We start with an antibody Fv, a pair of heavy and light variable domains, sitting against a largely helical surface of a tail assembly chaperone.

Here is the starting design: VH: EVQLQESGPSLVKPSQTLSLTCSVTGDSKSSGALSWIRKFPGNKLEYMGYISYFGLTNYHPSLKSRISITRDTSKNQHYLQLSSVTTEDTATYYCANQPLAYWGEGTLVTVSA VL: DIVLTQSPATLSVTPGDSVSLSCRASQSISNALHWYQQKSHESPRLLIKYANELESGIPSRFSGSGSGTDFTLSINSVETEDFGMYFCQQSLLFLFTFGGGTKLEIK

And here is the target: MKEITKKIEYKGNEYKLVFNLNVMEEIQNKYGTVARWGEITDGGKKNEPNIKALRFGITCMINEGIEIDNDEKGTDIPLLTEKQVGRIISELGIEEVAEQMQSAVVDSTKSSEKNS

Modelled complex:
């Protein structure tokens, strides 16, 4: 079973998308609340910089996945910069990458909230 | 200011696909994401799903296997398809922009044999 | 799914009364809670966004409060045009839901 988390594949690498408290804190520090960030990434109010918000959230989620894997596996895979993530989004397409991001966010809220 | 209008058949038979159109006029750049909501008999609202400014869709999980929200930006139209309908899909269907500040008038769709 | 529970289901009042309508979320939704009014034969109308932000054109007798799980819509001195259905809706992160509604009716 390979597909237990949401992932992005790019140039032979798998990037897990993790949405946890660390990621939420980073998003809240920059956007105030995760709900406001979600609105901005959906294109909420006109002409807001929704591409930048989308890329930032995806970058946080990928890098948290890398850090978790490094800790668990004893590896030292470098984190991605926002520019590197921007290139991934450009090649795979905004629709594909954002769908995986949104799905990971939704799955995370179900598992952390419904059973408590 | 944005104006929205739903259109489509008012009667659909069970097992068929319900297809509706939302026509958007006014400042389409300010409309944001476009949502579909339905109101059942008994005054209950269900958020069916939406399509974002970039064309990304989010669907209510209970509808995810049956719903499709699409758009044609050249026509300023959005489309709802709901497959395999039953009588429980009888409702008034609305389109609205996010954060649901502008709503269409709604269109009643009856699912009946 | 985030469940929104509205109470009471029906509230019967006389014009001039002040009232409060409750919406409770099954988990924290921060301030991502919005209020709508729907009168007979009309489409829903946005009243309050993000718990307490009054929408342009809505009378100041409407106000909203709360965060986390407990939210309140208040109407100071109900007017005859205020009778109808009131719904809360949450917008936490892409998966949006409505509450069951409160009917505000004349006593």
């Amino acid at each position: 079973m390979k597909e237990i988390t949401k992932k992005i594949e790019y140039k032979g690498n798998e990037y897990k998308l993790v949405f946890n408290l660390n990621v939420m804190e980073e998003i809240q520090n920059k956007y105030g609340t995760v709900a406001r960030w979600g609105e901005i990434t959906d294109g909420g109010k006109k002409n807001e910089p929704n591409i930048k918000a989308l890329r930032f959230g995806i970058t946080c989620m990928i890098n948290e996945g890398i850090e978790i894997d490094n800790d668990e596996k004893g590896t030292d895979i470098p984190l991605l910069t926002e520019k590197q993530v921007g290139r991934i989004i450009s090649e795979l397409g905004i629709e594909e990458v954002a769908e995986q991001m949104q799905s990971a966010v939704v799955d995370s809220t179900k598992s952390s909230e419904k059973n408590s | 200011e944005v104006q929205l209008q739903e259109s489509g058949p008012s009667l659909v038979k069970p097992s068929q696909t319900l297809s509706l159109t939302c026509s958007v006029t006014g400042d389409s750049k300010s409309s944001g994401a476009l949502s579909w909501i339905r109101k059942f008999p008994g005054n209950k609202l269900e958020y069916m799903g939406y399509i974002s400014y970039f064309g990304l869709t989010n669907y209510h999980p209970s509808l995810k296997s049956r719903i499709s929200i699409t758009r044609d930006t050249s026509k300023n139209q959005h489309y709802l398809q709901l497959s395999s309908v039953t009588t429980e899909d009888t409702a008034t269907y609305y389109c609205a922009n996010q954060p649901l500040a502008y709503w269409g008038e709604g269109t009643l769709v009856t699912v009946s044999a | 799914d985030i469940v929104l529970t509205q109470s009471p289901a029906t509230l019967s009042v006389t014009p001039g009364d002040s009232v409060s309508l409750s919406c409770r979320a099954s988990q924290s939704i921060s301030n991502a809670l919005h209020w709508y009014q729907q009168k007979s034969h009309e489409s829903p109308r946005l009243l309050i966004k993000y718990a307490n932000e009054l929408e342009s054109g809505i009378p100041s007798r409407f106000s909203g409060s709360g965060s986390g799980t407990d939210f309140t819509l208040s109407i100071n001195s109900v007017e005859t045009e205020d009778f109808g259905m009131y719904f809360c809706q949450q917008s936490l992160l892409f998966l949006f839901t409505f509450g069951g509604g409160t009917k505000l009716e004349i006593k």

The structures and outcomes we discuss are computed rather than measured, and real binding may differ. Binder residues carry H: or L: for the heavy or light chain, target residues have no prefix, and each chain is numbered sequentially.

In CDR-H2, H:F54 rests on the target's N50, I51 and I94, and H:L56 lies along E95, A98 and Q102, while H:Y50 and the backbone of H:Y53 hydrogen-bond to D42. In CDR-L3, L:L93, L:F94 and L:L95 cover a hydrophobic patch that includes V105 and V106. CDR-L2 adds a hydrogen bond from L:Y50 to E39 and a salt bridge from L:E53 to R36. Each new design is made from the best so far, which we call the incumbent.

It would seem from the prediction that L:F94H leaves affinity for the target lower. The phenylalanine in CDR-L3 lies against W37, G38, D42, Q102, V105 and V106, and with histidine the binder cannot be placed reliably. A smaller, more polar ring probably suits this partly greasy surface less well.

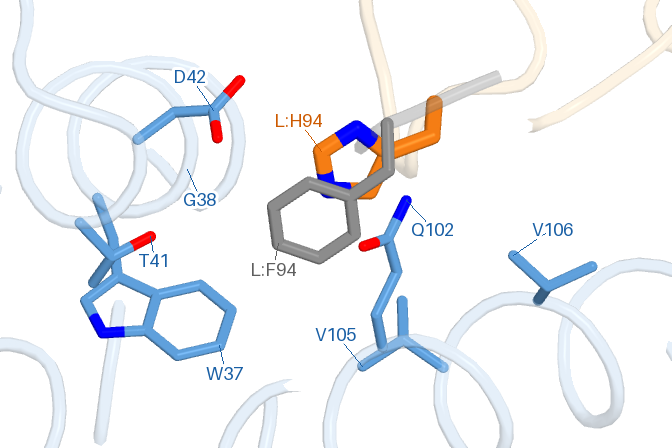
L:F94H is shown near the target's W37, V105 and V106, with the old side chain gray, the new one orange and target residues blue, as in all the close-ups. In every panel, a dashed line is a polar contact in that particular model; the text counts only contacts that most of the models share.

The binder bearing H:A33L, H:F54Y and L:F94L is predicted to engage the target less tightly than the incumbent does. The alanine in CDR-H1 only grazes D42 and G43, whereas both phenylalanines are well packed. No dependable structure emerges, so we cannot tell crowding by the new CDR-H1 leucine from the cost of altering either ring.

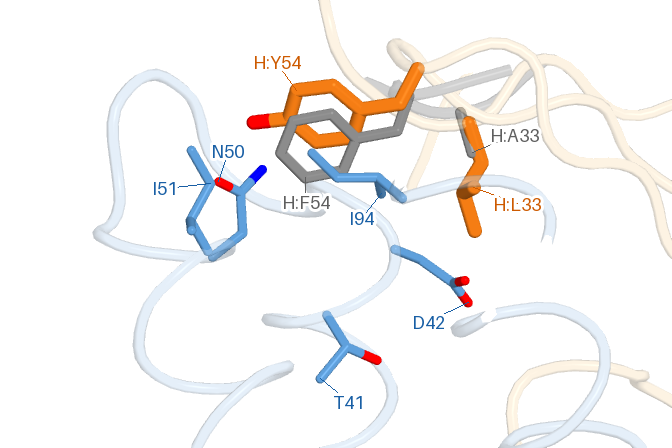
H:F54Y and H:A33L are laid onto the earlier pose beside the target's D42, N50, I51 and I94.

As a result of L:L95P, predicted affinity is lost. This CDR-L3 leucine leans on V106, and the proline version has no clear placement. Proline both shortens the hydrophobic reach and constrains the backbone, and either could unsettle the loop.

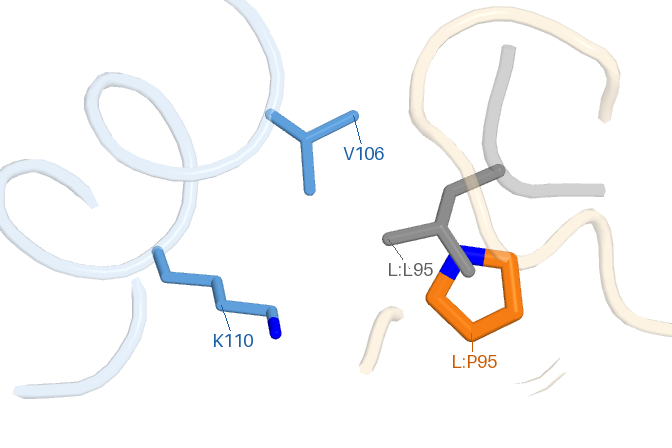
L:L95P is overlaid on the earlier pose near the target's V106 and K110.

Modelling suggests that L:L93T leaves affinity lower. The leucine, in the same loop, nestles among F19, V34, W37 and V105, all hydrophobic. Where threonine would sit is uncertain, but a short side chain with a hydroxyl is plausibly a poor match for them.

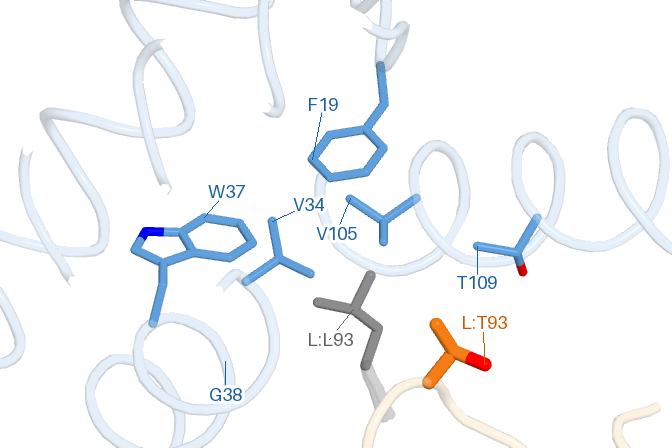
L:L93T is laid onto the earlier pose among the target's F19, V34, W37 and V105.

With H:F54L, H:G55Q and L:F94L, the binder is expected to hold the target less tightly than the incumbent does. Two well-packed rings become leucines, and a CDR-H2 glycine that just brushes E95 acquires a side chain. The complex is not confidently modelled. Lost ring surface or reduced loop flexibility could be responsible, but no mutation can be singled out.

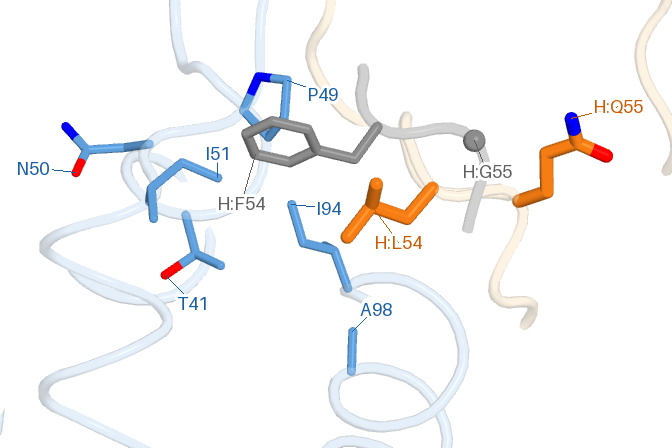
H:F54L and H:G55Q appear with the target's P49, N50, I51 and I94.

L:A32E results in a loss of computed affinity. This CDR-L1 alanine lightly touches A35, and we get no trustworthy view of its replacement. Perhaps there is too little room for a long, charged side chain that needs to stay hydrated.

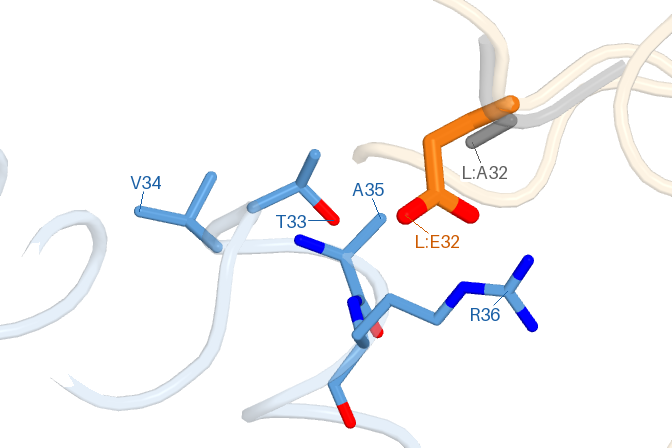
L:A32E is overlaid on the earlier pose beside the target's T33, A35 and R36.

It would seem that L:L93G leaves predicted affinity lower. Glycine removes the side chain that meets F19, V34, W37 and V105, and the binder finds no convincing position. Together with the threonine result, this suggests that hydrophobic bulk matters here.

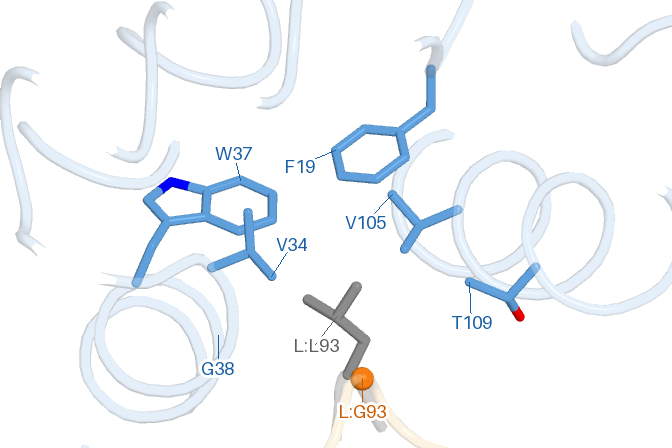
L:L93G is laid onto the earlier pose with the target's F19, V34, W37 and V105.

The binder bearing L:Q27N is predicted to engage the target about as tightly as the incumbent does. The CDR-L1 glutamine has no lasting contact, while asparagine skims E113, and elsewhere H:Y53 picks up N47. These additions apparently count for little, and we keep the starting design.

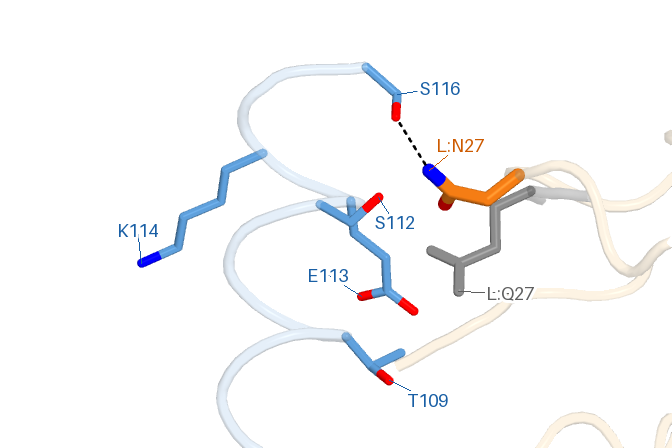
L:Q27N appears with the target's S112, E113 and K114.

As a result of H:F54D, modelled affinity is lost. The CDR-H2 ring that covers N50, I51 and I94 gives way to a small carboxylate, and no reliable arrangement is found. The likely cost is lost packing, compounded by a charge beside the isoleucines.

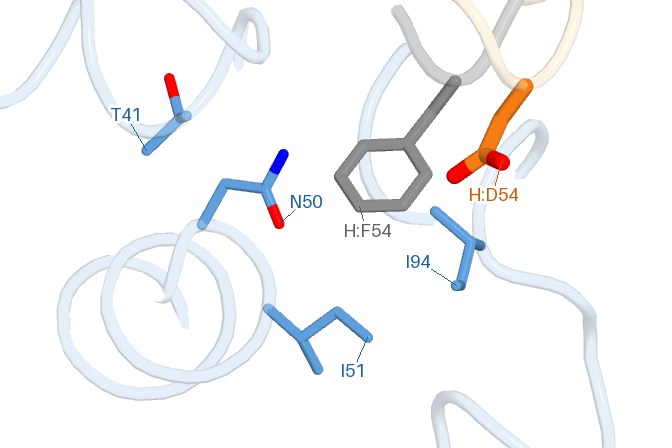
H:F54D is overlaid on the earlier pose near the target's N50, I51 and I94.

Together, H:F54L, L:N31S and L:F94K appear to leave computed affinity lower. The CDR-L1 asparagine has only glancing contact with T33 and R36, but both packed phenylalanines also go. Lysine beside the target's valines may be unfavorable, though with simultaneous changes and no credible structure that remains a guess.

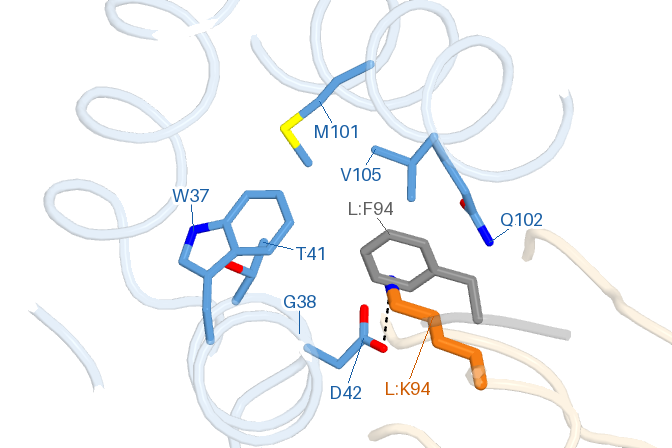
L:F94K is shown among the target's W37, D42, Q102 and V105.

The binder bearing H:A33S is predicted to engage the target far more tightly than the incumbent does. In CDR-H1, alanine grazes D42 and G43, and serine grazes D42 and N47. Nearby, H:Y53 trades its backbone-to-backbone hydrogen bond with D42 for another backbone hydrogen bond to that residue, and shifts its packing from G43 to D42. H:F54 gains E99, while H:Y50 stops packing against D42. A small polar side chain may let the heavy chain settle better, although serine's own contacts hardly explain so large an effect. This becomes the incumbent.

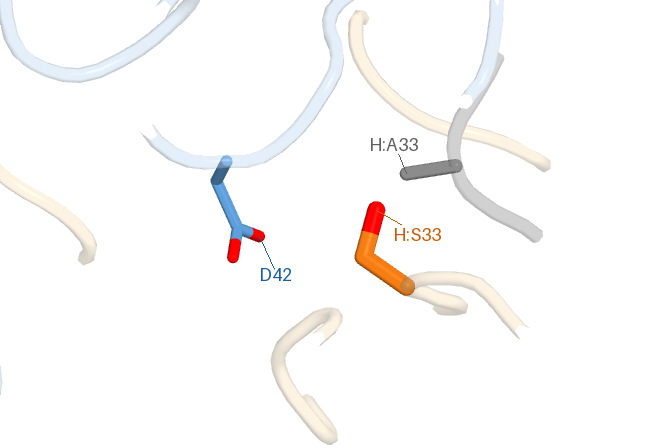
H:A33S is shown beside the target's D42.

As a result of H:S28T, H:S33G and L:Y50N, a great deal of predicted affinity is lost. H:S28 merely brushes K46, but we also give up the newly installed serine and the CDR-L2 tyrosine, which rests on A35 and R36 and hydrogen-bonds to E39. Asparagine is probably too short to do both jobs. The binder's placement is uncertain, and we cannot divide up the blame.

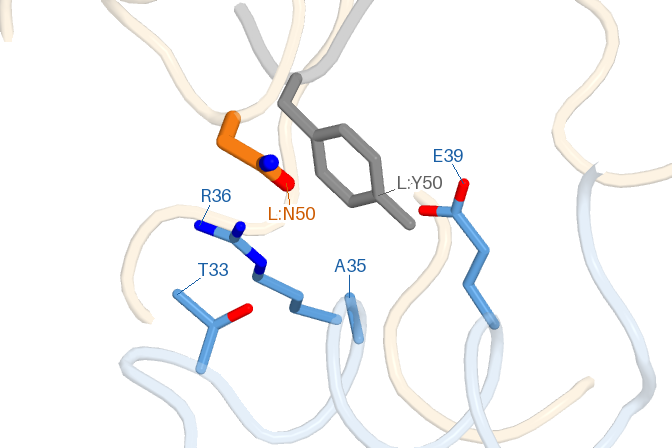
L:Y50N appears with the target's A35, R36 and E39.

It would seem from the prediction that H:N58I leaves affinity higher. In the incumbent, this CDR-H2 asparagine hydrogen-bonds to K110; isoleucine instead presses against V106. Elsewhere H:L56 gains E99, and L:Y50 loses A35. Extra hydrophobic cover on V106 plausibly outweighs a hydrogen bond to a flexible lysine, and we carry the mutation forward.

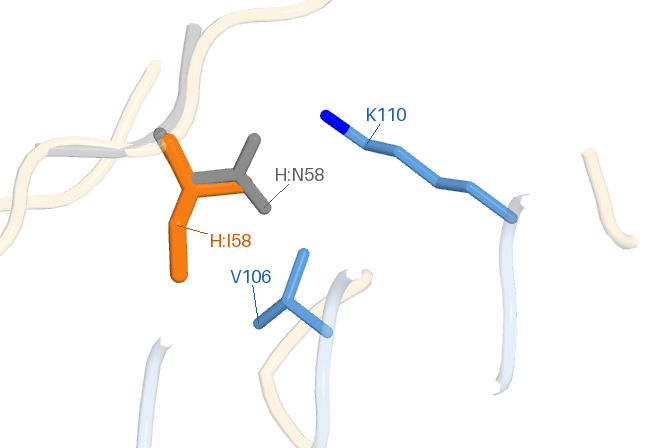
H:N58I is shown with the target's V106 and K110.

With H:L56V, the binder is expected to engage the target far less tightly than the incumbent does. The CDR-H2 leucine spans E99, Q102 and S103, and valine no longer reaches S103. H:Y50 loses its hydrogen bond to D42, H:F54 leaves E99, and L:F94 leaves D42. A new bond from H:S33 to D42 and the return of L:Y50 to A35 do not compensate. Leucine's length may help seat the surrounding interface.

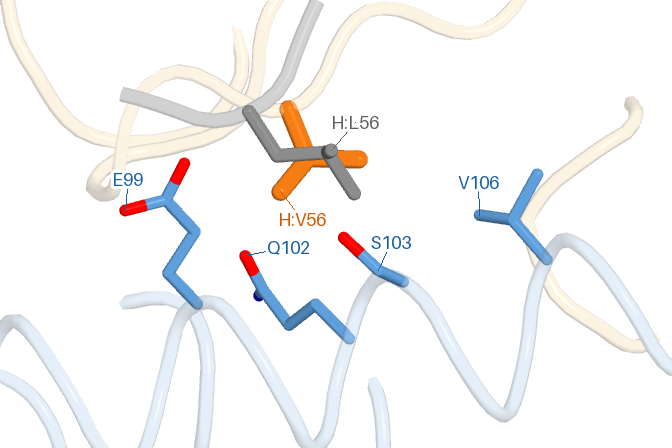
H:L56V appears beside the target's E99, Q102 and S103.

As a result of H:F54Y, computed affinity is neither appreciably gained nor lost. By now the phenylalanine sits against the target's P49, L54, E95, A98 and E99. Tyrosine keeps most of this, exchanges the target's L54 for Q102, and hydrogen-bonds to the T41 backbone. Elsewhere L:Y50 gains A35 and L:F94 loses D42. The new bond may only repay the cost of taking the hydroxyl out of water, and phenylalanine stays.

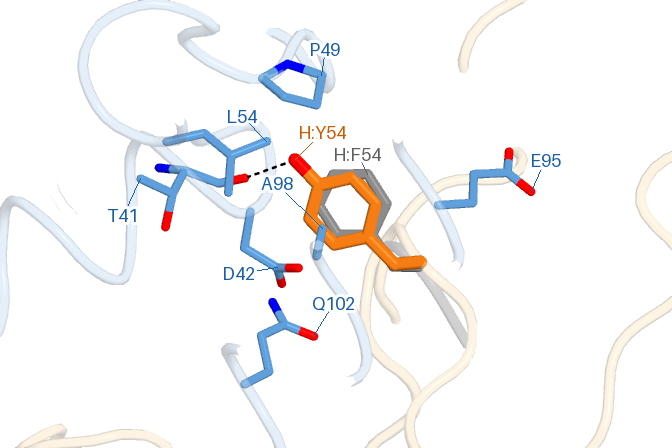
H:F54Y is shown among the target's T41, P49, L54 and Q102.

Modelling suggests that H:Q98G, L:S30Q and L:F94Y together leave affinity higher. In CDR-H3, glycine gives up glutamine's faint contacts with E39, D42 and G44, while H:P99 comes to rest on G44, and H:A101 and H:Y102 on K45. Perhaps glycine lets that loop lie closer. In CDR-L1, a serine that skims T33 becomes a glutamine that hydrogen-bonds to Q28. The CDR-L3 tyrosine keeps a ring against V105 and V106 but lets go of G38, D42 and Q102. We cannot credit any one mutation, and all three enter the incumbent.

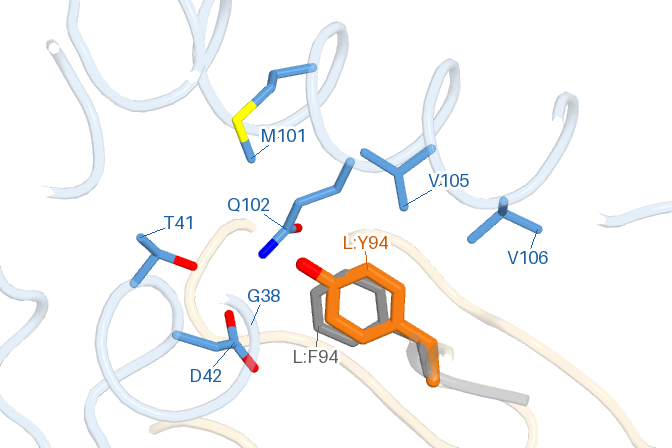
L:F94Y appears with the target's D42, Q102, V105 and V106.

The binder bearing L:E53R is predicted to engage the target far less tightly than the incumbent does. The CDR-L2 salt bridge to R36 is replaced by two positive charges close together. H:F54 also loses E99, and L:Q30 its bond to Q28. Turning attraction into repulsion is the likely cause, and we keep the glutamate.

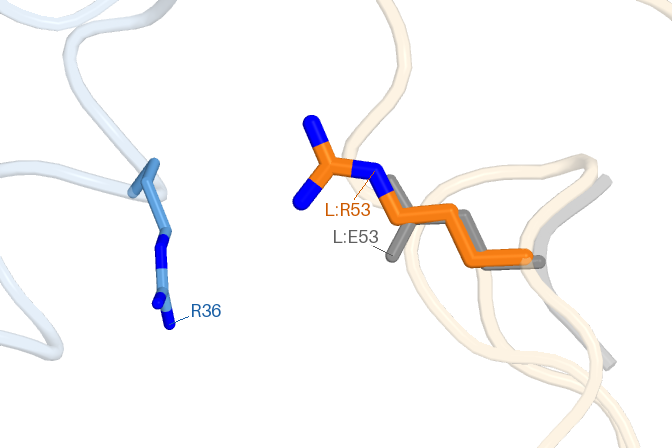
L:E53R is shown next to the target's R36.

So the best design overall carries H:A33S, H:N58I, H:Q98G, L:S30Q and L:F94Y. Its interface is confidently modelled, and its predicted affinity is far above that of the start.

Here is its sequence: VH: EVQLQESGPSLVKPSQTLSLTCSVTGDSKSSGSLSWIRKFPGNKLEYMGYISYFGLTIYHPSLKSRISITRDTSKNQHYLQLSSVTTEDTATYYCANGPLAYWGEGTLVTVSA VL: DIVLTQSPATLSVTPGDSVSLSCRASQSIQNALHWYQQKSHESPRLLIKYANELESGIPSRFSGSGSGTDFTLSINSVETEDFGMYFCQQSLLYLFTFGGGTKLEIK

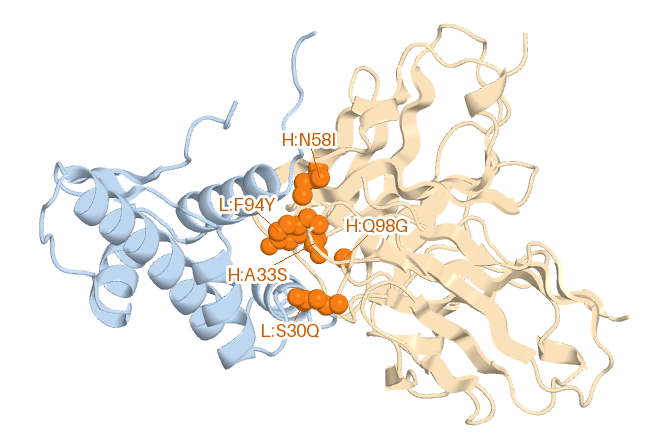
The whole final complex is shown with the target pale blue, the binder pale orange and the side chains that differ from the start as orange spheres.

What, then, does this target want? Along its helices, the predictions favor sizeable hydrophobic side chains: phenylalanine or tyrosine at H:54, leucine at H:56 to reach from E99 to S103, isoleucine at H:58 against V106, and a six-membered aromatic ring at L:94 over V105 and V106. They also favor keeping leucine at L:95 and at L:93, which ends up against T109.

Around D42, they favor a small serine at H:33, with H:Y50 and H:Y53 supplying hydrogen bonds. The target's charges find partners in the light chain, where L:E53 pairs with R36, L:E55 pairs with K45, and L:Y50 bonds to E39. Glycine at H:98, glutamine at L:30 and tyrosine at L:94 are supported only as a set.

And the predictions advise against shortening H:56, putting small or polar side chains at L:93, histidine at L:94 or proline at L:95, bringing an acid to H:54 or L:32, and facing R36 with a positive charge.